# Reading a nanobody interface on a J domain

## The target and its site

The target is a J domain-containing protein from Gammaproteobacteria, and the chain shown may be one domain of it. J domains are known for stimulating Hsp70 partners through a conserved HPD motif.

Target sequence: MNELKGDLVAAENEINLLNSQLNYKKSTENNNLCDLDILGYEIHPSSHELRKRYKNLASIYHPDKGGSKVMMQRLNDAYEKLRRKVA

The binder is a nanobody of 125 residues, numbered sequentially along the chain.

Starting binder sequence: QVQLVESGGGSVQAGGSLRLSCVASGDTSDVNTLGWFRQAPGKEREGVAALNLLFGSTYYADSVKGRFTVSLDNAKNTVYLQMNSLKPEDTALYYCAAALVPPVGNDFSINWNYWGQGTQVTVSA

Computed backbone of the complex, before any changes:
Amino acid sequence: MNELKGDLVAAENEINLLNSQLNYKKSTENNNLCDLDILGYEIHPSSHELRKRYKNLASIYHPDKGGSKVMMQRLNDAYEKLRRKVA
Amino acid sequence: QVQLVESGGGSVQAGGSLRLSCVASGDTSDVNTLGWFRQAPGKEREGVAALNLLFGSTYYADSVKGRFTVSLDNAKNTVYLQMNSLKPEDTALYYCAAALVPPVGNDFSINWNYWGQGTQVTVSA
Repeated sequence: MNELKGDLVAAENEINLLNSQLNYKKSTENNNLCDLDILGYEIHPSSHELRKRYKNLASIYHPDKGGSKVMMQRLNDAYEKLRRKVA
Repeated sequence: QVQLVESGGGSVQAGGSLRLSCVASGDTSDVNTLGWFRQAPGKEREGVAALNLLFGSTYYADSVKGRFTVSLDNAKNTVYLQMNSLKPEDTALYYCAAALVPPVGNDFSINWNYWGQGTQVTVSA
């Protein structure tokens, strides 16, 4: 059970990473993309979905995990802004 | 909302040790960092230690590295600060704090969303 759960989390991380990289690329090219695009959403997700997506992306982008400091800073900024709207 | 309650402060002689506790309660589902700050009278509040809840990484101010250790008991929703080799300069009001995002480096400049009321630590020469 725990091994299958671990594999599922790894697969979700890979999917979320690919989507986030695509949106980040668009953001740097367009300069008009919003916080939702960085998190991979077109419309505002539920609080639960937002937390889940953020945690998955953070586990990949954070410098402690070998990721990009710049991407992690942008991700944090986007997440905090979207959480403030929910709150 | 998140409530943070510190305990374990007190008076100790230089070279001594103390362990601070901070119990987190309420809706902690958005909390991804727990940390400790301190403020001495007449000085600005400064970050001391932080624990990234996503990966277990720890971050320390240079002034406390090697002497202080932050740790977590998930079952009790409690973060600890083990303070060893205490110096008079460590005298301060110590605050527990919580944030939605982890630090992205060896600094404490993220937004800290929740704060405790503090516990006093006094280190005499």

Every structure and ranking here is computed; none has been measured.

The site joins helical residues, from R51 to S59 and from K69 to R83, to the loop H62, P63, D64 and K65, which contains the HPD motif. It offers positive charge at R51, K55, K65, K69 and R83, and hydrophobic surface around Y54, A58 and M72. In the starting model, binder residue D30 (CDR1) forms salt bridges with R51 and R83. F55 (CDR2) lies on A58, S59, H62 and K65, while S57 and Y59 hydrogen-bond to D64. In CDR3, V101 meets Y54, N76 and E80, and V104 meets P63, K69, M72 and Q73.

## CDR2 and CDR3 across the two helices

What happens when L54 in CDR2 and P102 in CDR3 change together, as L54H + P102L? The design ranks far higher and becomes the running best. H54 still rests on K55, as L54 does. P102 touches H62 and M72 and makes a backbone hydrogen bond to N76; L102 keeps that bond, adds another to Y54, and lies against Y54 and M72. Leucine's hydrophobic side chain probably suits that surface, but the trial does not separate the two mutations.

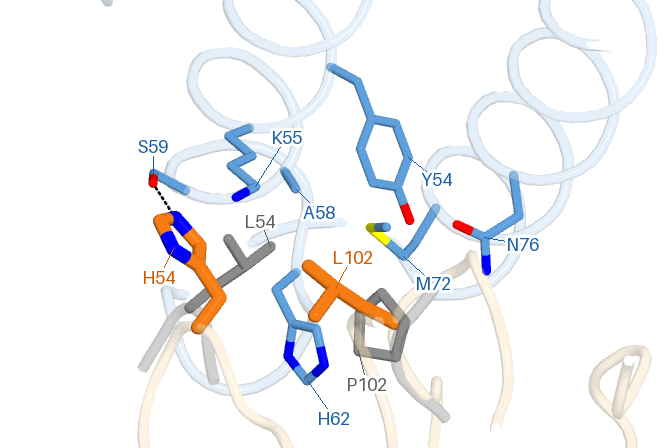
L54H + P102L, with the old side chains in gray, the new ones in orange and target residues including K55, Y54 and M72 in blue. Only one of the repeated predictions is pictured each time, with dashes for its possible hydrogen bonds; the text counts only contacts that most of the models share.

Next come S29T in CDR1, N52L in CDR2 and L100F in CDR3: how does S29T + N52L + L100F compare? It ranks higher, and all three mutations are carried forward. S29 has no steady contact, whereas T29 rests on R51. Position 52 only grazes the target either way, near H62. L100 brushes Y79 and R83; F100 sits more firmly on R83. The larger aromatic surface may help there, though the gain belongs to the set.

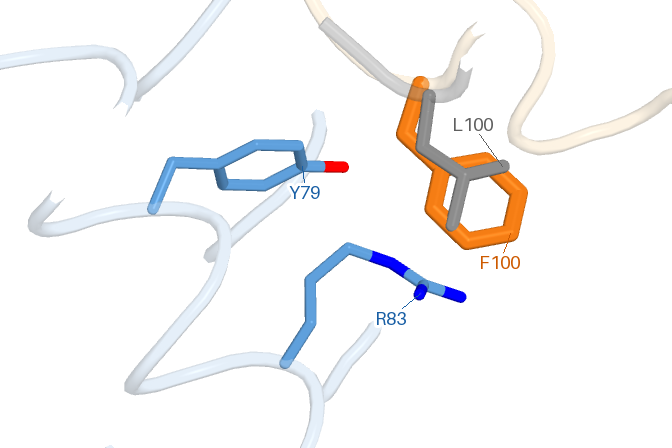
L100F beside target residues Y79 and R83.

## Around Y54 and K55

Can N32 (CDR1), F55 (CDR2) and V101 (CDR3) become N32F + F55E + V101N? This version ranks far lower, and the running best stands. N32 only skims Y54 and K55, but F55 covers A58, S59, H62 and K65, and V101 covers Y54, N76, Y79 and E80. With the mutations, the model finds no binding arrangement it trusts. Swapping two hydrophobic side chains for polar ones is a likely contributor.

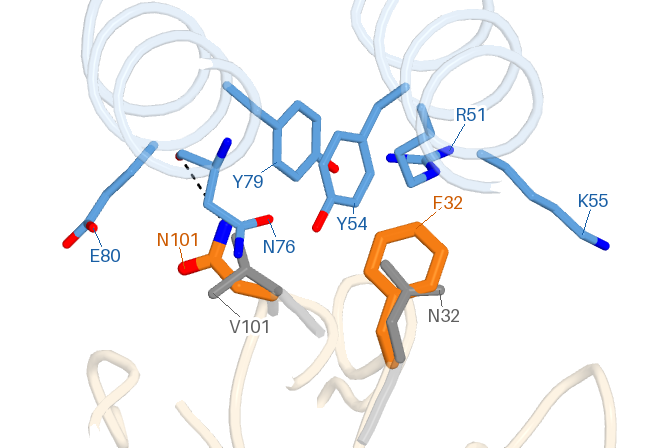
N32F and V101N near target residues R51, Y54, K55 and N76.

How much do closely related side chains matter in H54E + L102I? Hardly at all: the design ranks about the same, and the running best is kept. E54 remains against K55. I102 keeps the backbone bonds to Y54 and N76 and its contact with Y54, but gives up H62 and M72. Isoleucine is about as large and hydrophobic as leucine, which may be why so little changes.

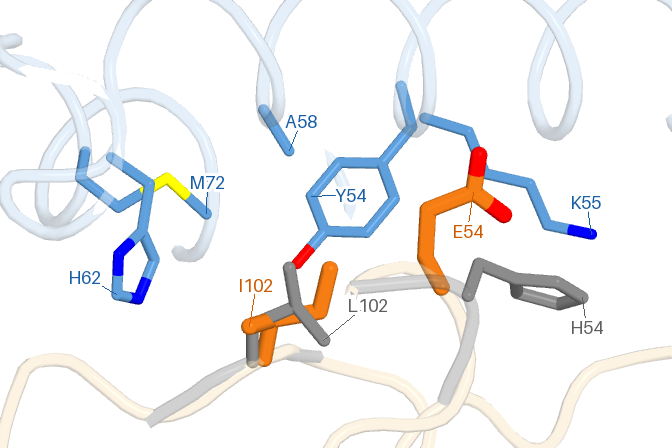
H54E and L102I with target residues Y54, K55, A58, H62 and M72.

What if D30 loses its charge and L102 its side chain, in D30L + L102G? The result ranks far lower and is set aside. Before the change, D30 bridges R51 and R83, while L102 lies on Y54, H62 and M72. Afterward, no trustworthy pose remains. Leucine cannot replace an acid's charge opposite two arginines, a plausible part of the loss, but glycine's share is unknown.

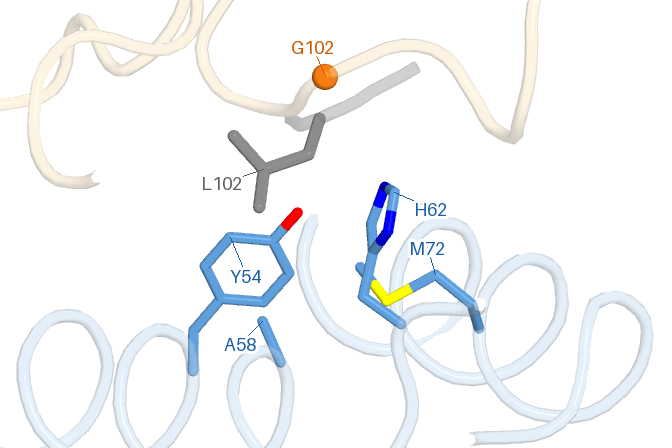
L102G, laid onto the earlier design's pose, near target residues Y54, A58, H62 and M72.

## From R83 to the D64 loop

Does L52P + F100I, one mutation in CDR2 and one in CDR3, improve on the running best? It ranks lower and is not kept. L52's light touch on H62 and D64 disappears with P52. I100 still meets R83 and adds E80, so that end looks intact. Nearby, F55 loses K65 and Y59 loses its contacts with D64, including the hydrogen bond. The damage thus appears mostly on the CDR2 side, although the mutations are not tested apart.

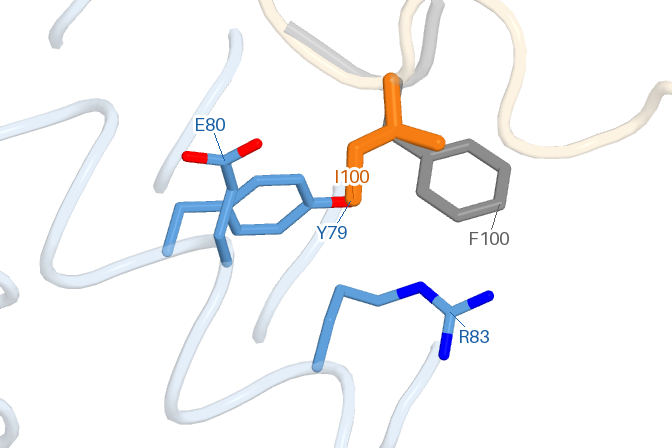
F100I with target residues Y79, E80 and R83.

Would more hydrophobic surface help at N32 and P103, through N32L + P103L? The design ranks about the same, so the running best stays. L32 rests on Y54 and K55, which N32 merely grazes. At position 103, the backbone hydrogen bond to H62 survives the swap. The extra contact at position 32 brings no predicted advantage, perhaps because leucine offers nothing to the charge nearby.

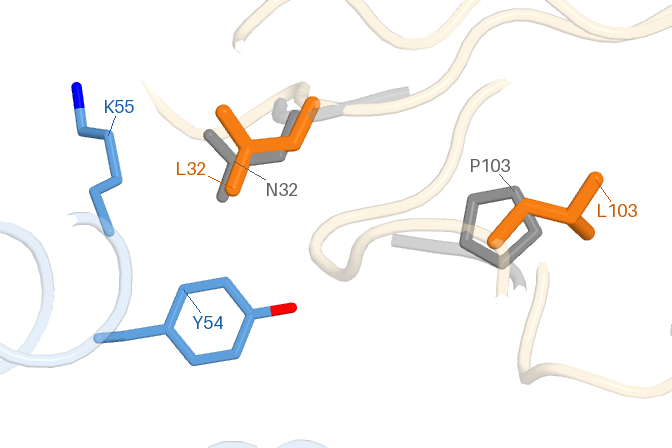
N32L and P103L near target residues Y54 and K55.

What does D30E + N32K + L102F do, with two mutations in CDR1 and one in CDR3? It ranks far lower, and the running best remains. The starting contacts are D30's bridges to R51 and R83, N32's faint touch on Y54 and K55, and L102's cover over Y54, H62 and M72. The model places none of the replacements confidently. K32 adds positive charge near R51 and K55, a likely source of repulsion, but the fault cannot be pinned on one mutation.

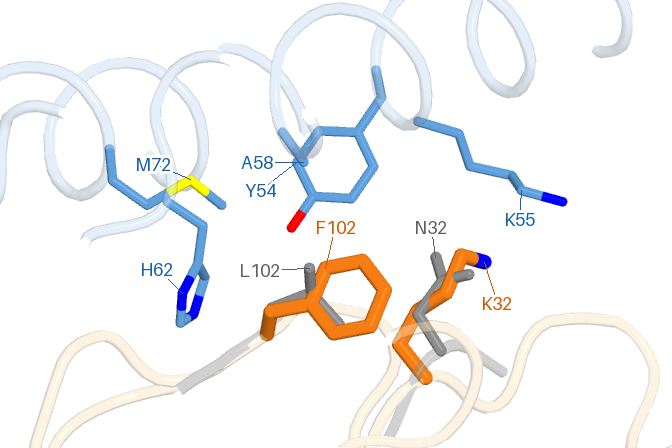
N32K and L102F near target residues Y54, K55, A58, H62 and M72.

Can larger side chains at S57 in CDR2 and at V101 and V104 in CDR3 do better, as S57R + V101L + V104F? They rank far lower together, and none is adopted. Yet R57 gains a salt bridge with D64 in place of S57's hydrogen bond. L101 keeps N76, Y79 and E80 but drops Y54; F104 keeps K69 and M72 and exchanges P63 for Q73. These modest losses do not explain so large a fall.

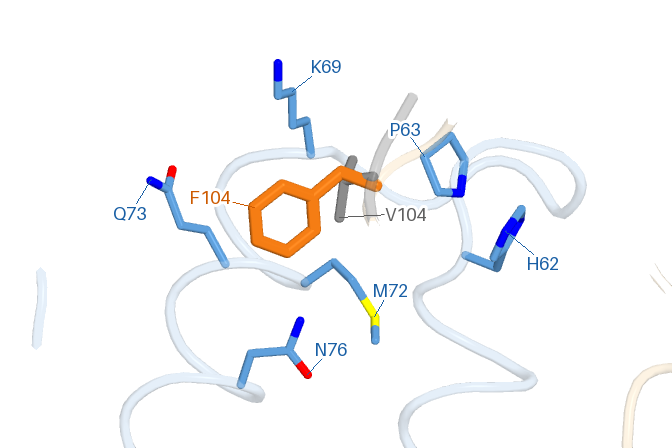
V104F with target residues including P63, K69, M72 and Q73.

How does the D64 side respond to D30E + F55H + Y59N? The design ranks lower and is dropped. E30 holds R83 but loses its bridge to R51. H55 keeps H62 and K65 and gains D64, yet leaves A58 and S59. N59 only skims D64, where Y59 hydrogen-bonds. Several contacts weaken at once, and the smaller, more polar histidine may cover A58 less well than phenylalanine.

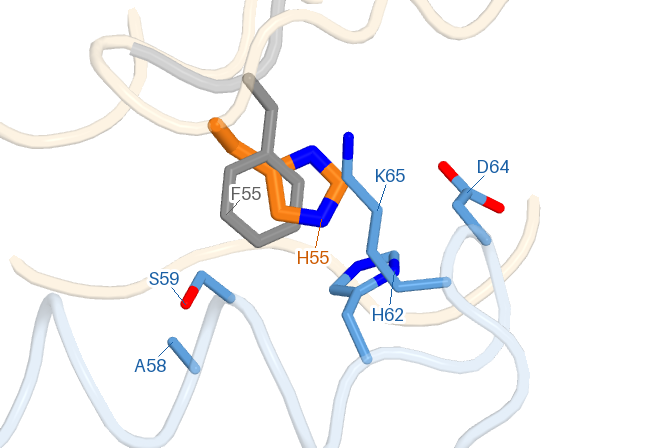
F55H near target residues A58, S59, H62, D64 and K65.

## The basic edge at R51

What if an acid takes position 32, with changes at 59 and 103 as well: N32D + Y59H + P103L? This ranks higher, and all three mutations join the running best. D32 forms a salt bridge with R51, while N32 only grazes Y54 and K55. H59 keeps the hydrogen bond to D64, and L103 keeps its backbone bond to H62. Opposite charges at D32 and R51 offer a sensible reason, though H59 could also contribute.

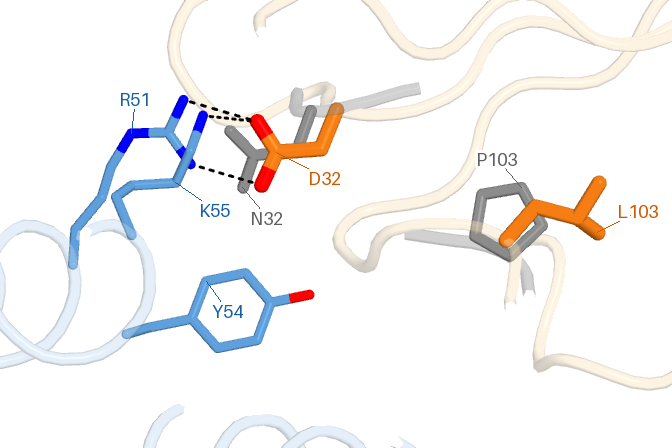
N32D and P103L near target residues R51, Y54 and K55.

Can the new D32 give way to an aromatic, alongside changes in CDR2 and CDR3, in D32F + F55A + N111F? The design ranks far lower, and the running best holds. D32 bridges R51, F55 covers A58, S59, H62 and K65, and N111 hydrogen-bonds to E80. No confident placement is left for any replacement. Lost charge at 32 and lost bulk at 55 are both plausible causes.

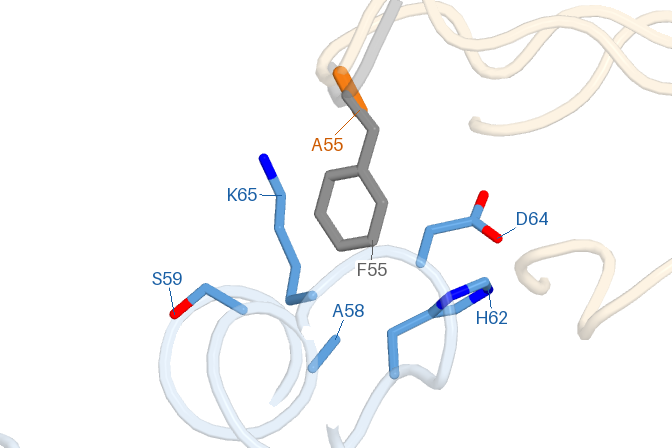
F55A, laid onto the earlier design's pose, near target residues A58, S59, H62, D64 and K65.

Could uncharged polar groups do the same work, as D30Q + D32Y + V101Q? They rank far lower, and the running best is unchanged. Q30 barely reaches R51 and R83, with both salt bridges gone. Y32's side chain hydrogen-bonds to R51's backbone and meets Y54, but has no charge to offer. Q101 bonds to N76's backbone while losing Y54, Y79 and E80. Removing two acids from this basic edge is probably costly.

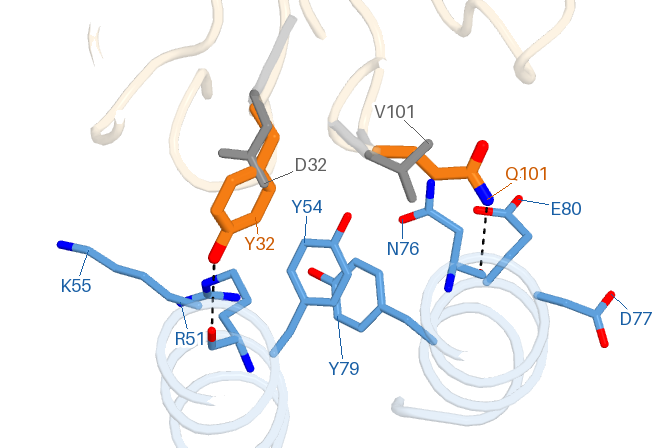
D32Y and V101Q with target residues including R51, Y54, N76, Y79 and E80.

## K55, M72 and the CDR3 side chains

How do H54D in CDR2 and F100Q and L102F in CDR3 perform together, as H54D + F100Q + L102F? They rank higher, and all three are carried forward. D54 forms a salt bridge with K55, replacing H54's hydrogen bonds to R51 and K55. Q100 keeps contact with R83 and adds a hydrogen bond. F102 retains the backbone bonds to Y54 and N76 and lies on Y54, A58 and M72. Charge at 54 and aromatic bulk at 102 both seem to fit, with their shares unresolved.

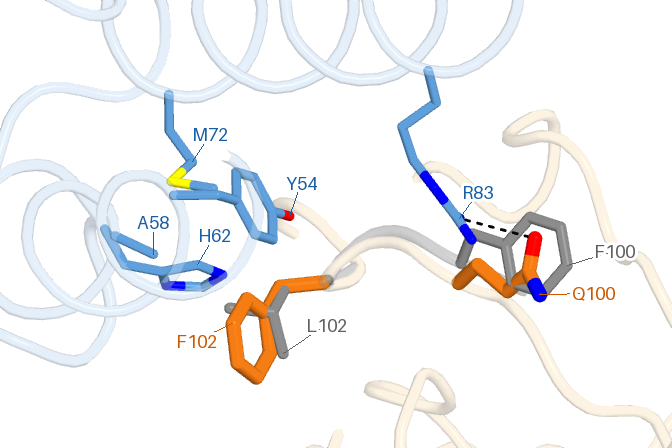
F100Q and L102F near target residues Y54, A58, H62, M72 and R83.

What follows from D30F + F102V + V104T? The design ranks lower and is not adopted. F30 lies on R51 and R83 but cannot bridge them. V102 keeps both backbone bonds and Y54, gaining H62 while losing A58 and M72. T104 loses only P63. The missing negative charge at position 30 is a reasonable suspect, although D107 gains a salt bridge with K69.

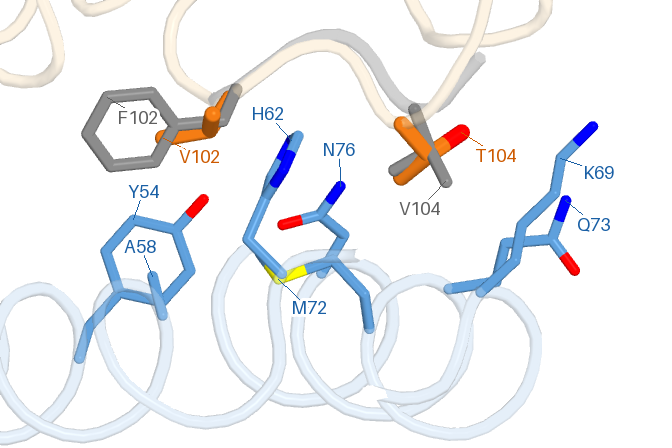
F102V and V104T near target residues including Y54, A58, H62, K69 and M72.

Does L52P + V104Y, pairing CDR2 with CDR3, change the ranking? It ranks lower, and the running best stays. L52 rests on H62, but P52 has no steady contact. Y104 touches the same four residues as V104: P63, K69, M72 and Q73. H59 also loses its hydrogen bond to D64, though S57 gains a backbone one. The visible losses again lie in CDR2, where proline may serve less well than leucine.

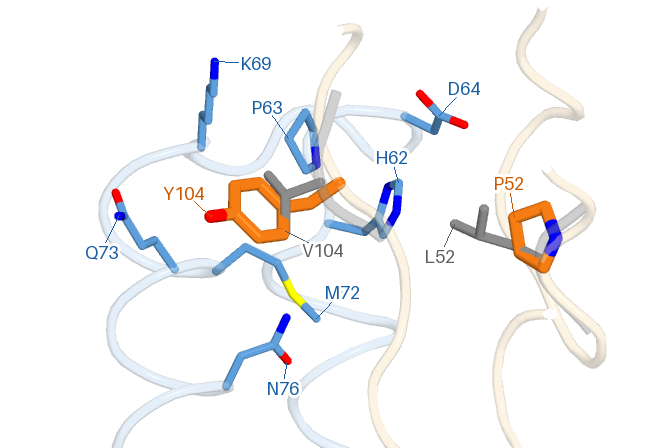
L52P and V104Y with target residues including H62, P63, D64, K69 and M72.

What does the interface lose or keep with T29D + V31I + F102G? The design ranks lower and is left behind. D29 preserves the backbone hydrogen bond to R51, and I31 grazes R51 just as V31 does. G102 also preserves the backbone bonds to Y54 and N76, but F102's contacts with Y54, A58 and M72 vanish. Losing that side chain is the clearest likely cause.

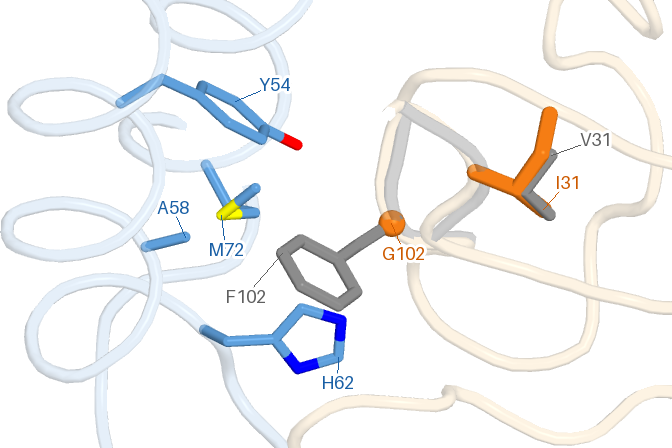
V31I and F102G near target residues Y54, A58, H62 and M72.

Can CDR3 accept L103Y + N111Q? That pair ranks far lower, and the running best is retained. L103 makes a backbone hydrogen bond to H62, and N111 only brushes E80. The model settles on no reliable pose for the pair. Such slight starting contacts do not explain the size of the fall.

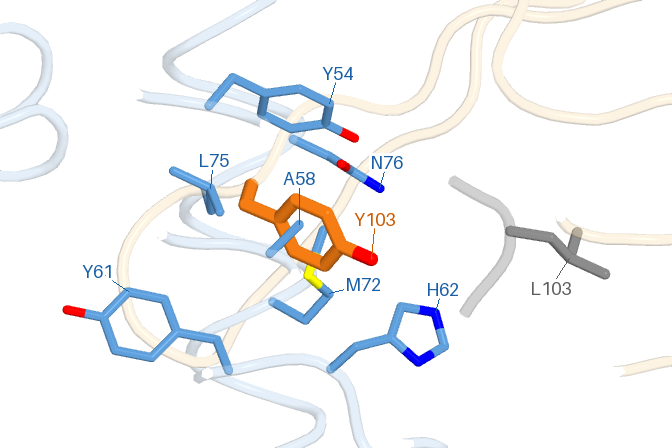
L103Y, laid onto the earlier design's pose, near target residues including Y54, Y61, H62, M72 and L75.

## The best design as a whole

The overall best is the design that gains D54, Q100 and F102. It ranks far higher than the start, from which it differs by S29T, N32D, N52L, L54D, Y59H, L100Q, P102F and P103L.

Final binder sequence: QVQLVESGGGSVQAGGSLRLSCVASGDTTDVDTLGWFRQAPGKEREGVAALLLDFGSTHYADSVKGRFTVSLDNAKNTVYLQMNSLKPEDTALYYCAAAQVFLVGNDFSINWNYWGQGTQVTVSA

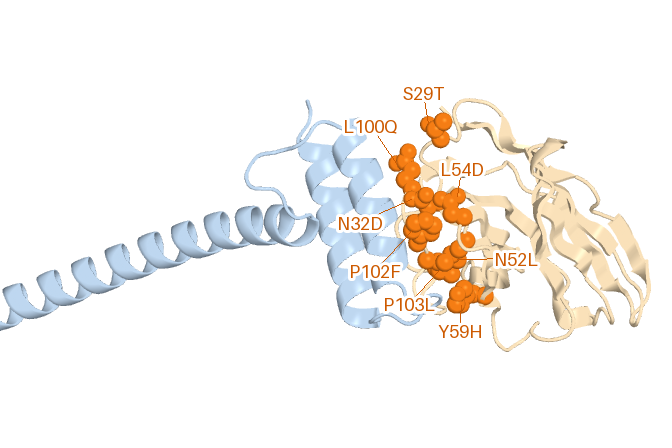
The whole final complex, with the target in pale blue, the binder in pale orange and the side chains that differ from the start as orange spheres.

## What this target wants from a binder

The predictions favor acids facing the basic edge: D30 toward R51 and R83, D32 toward R51, and D54 toward K55. Every replacement of D30 falls in a lower-ranked design, even glutamate, though always with other mutations. At position 32, lysine and the aromatics also appear only in designs that rank lower.

They favor hydrophobic cover in the middle. F55 should stay large and aromatic over A58 and H62, and V101 should stay as it is. Position 102 does well with leucine or phenylalanine, but phenylalanine's success depends on its companions; glycine is best avoided. V104 is the safest choice seen, since phenylalanine, threonine and tyrosine there all come with lower rankings.

Toward D64, S57 and H59 supply hydrogen bonds, and leucine looks preferable to proline at position 52. Near R83, position 100 accepts phenylalanine or glutamine. Because most mutations arrive in groups, these are leanings rather than rules, and whether any of these designs binds remains unknown.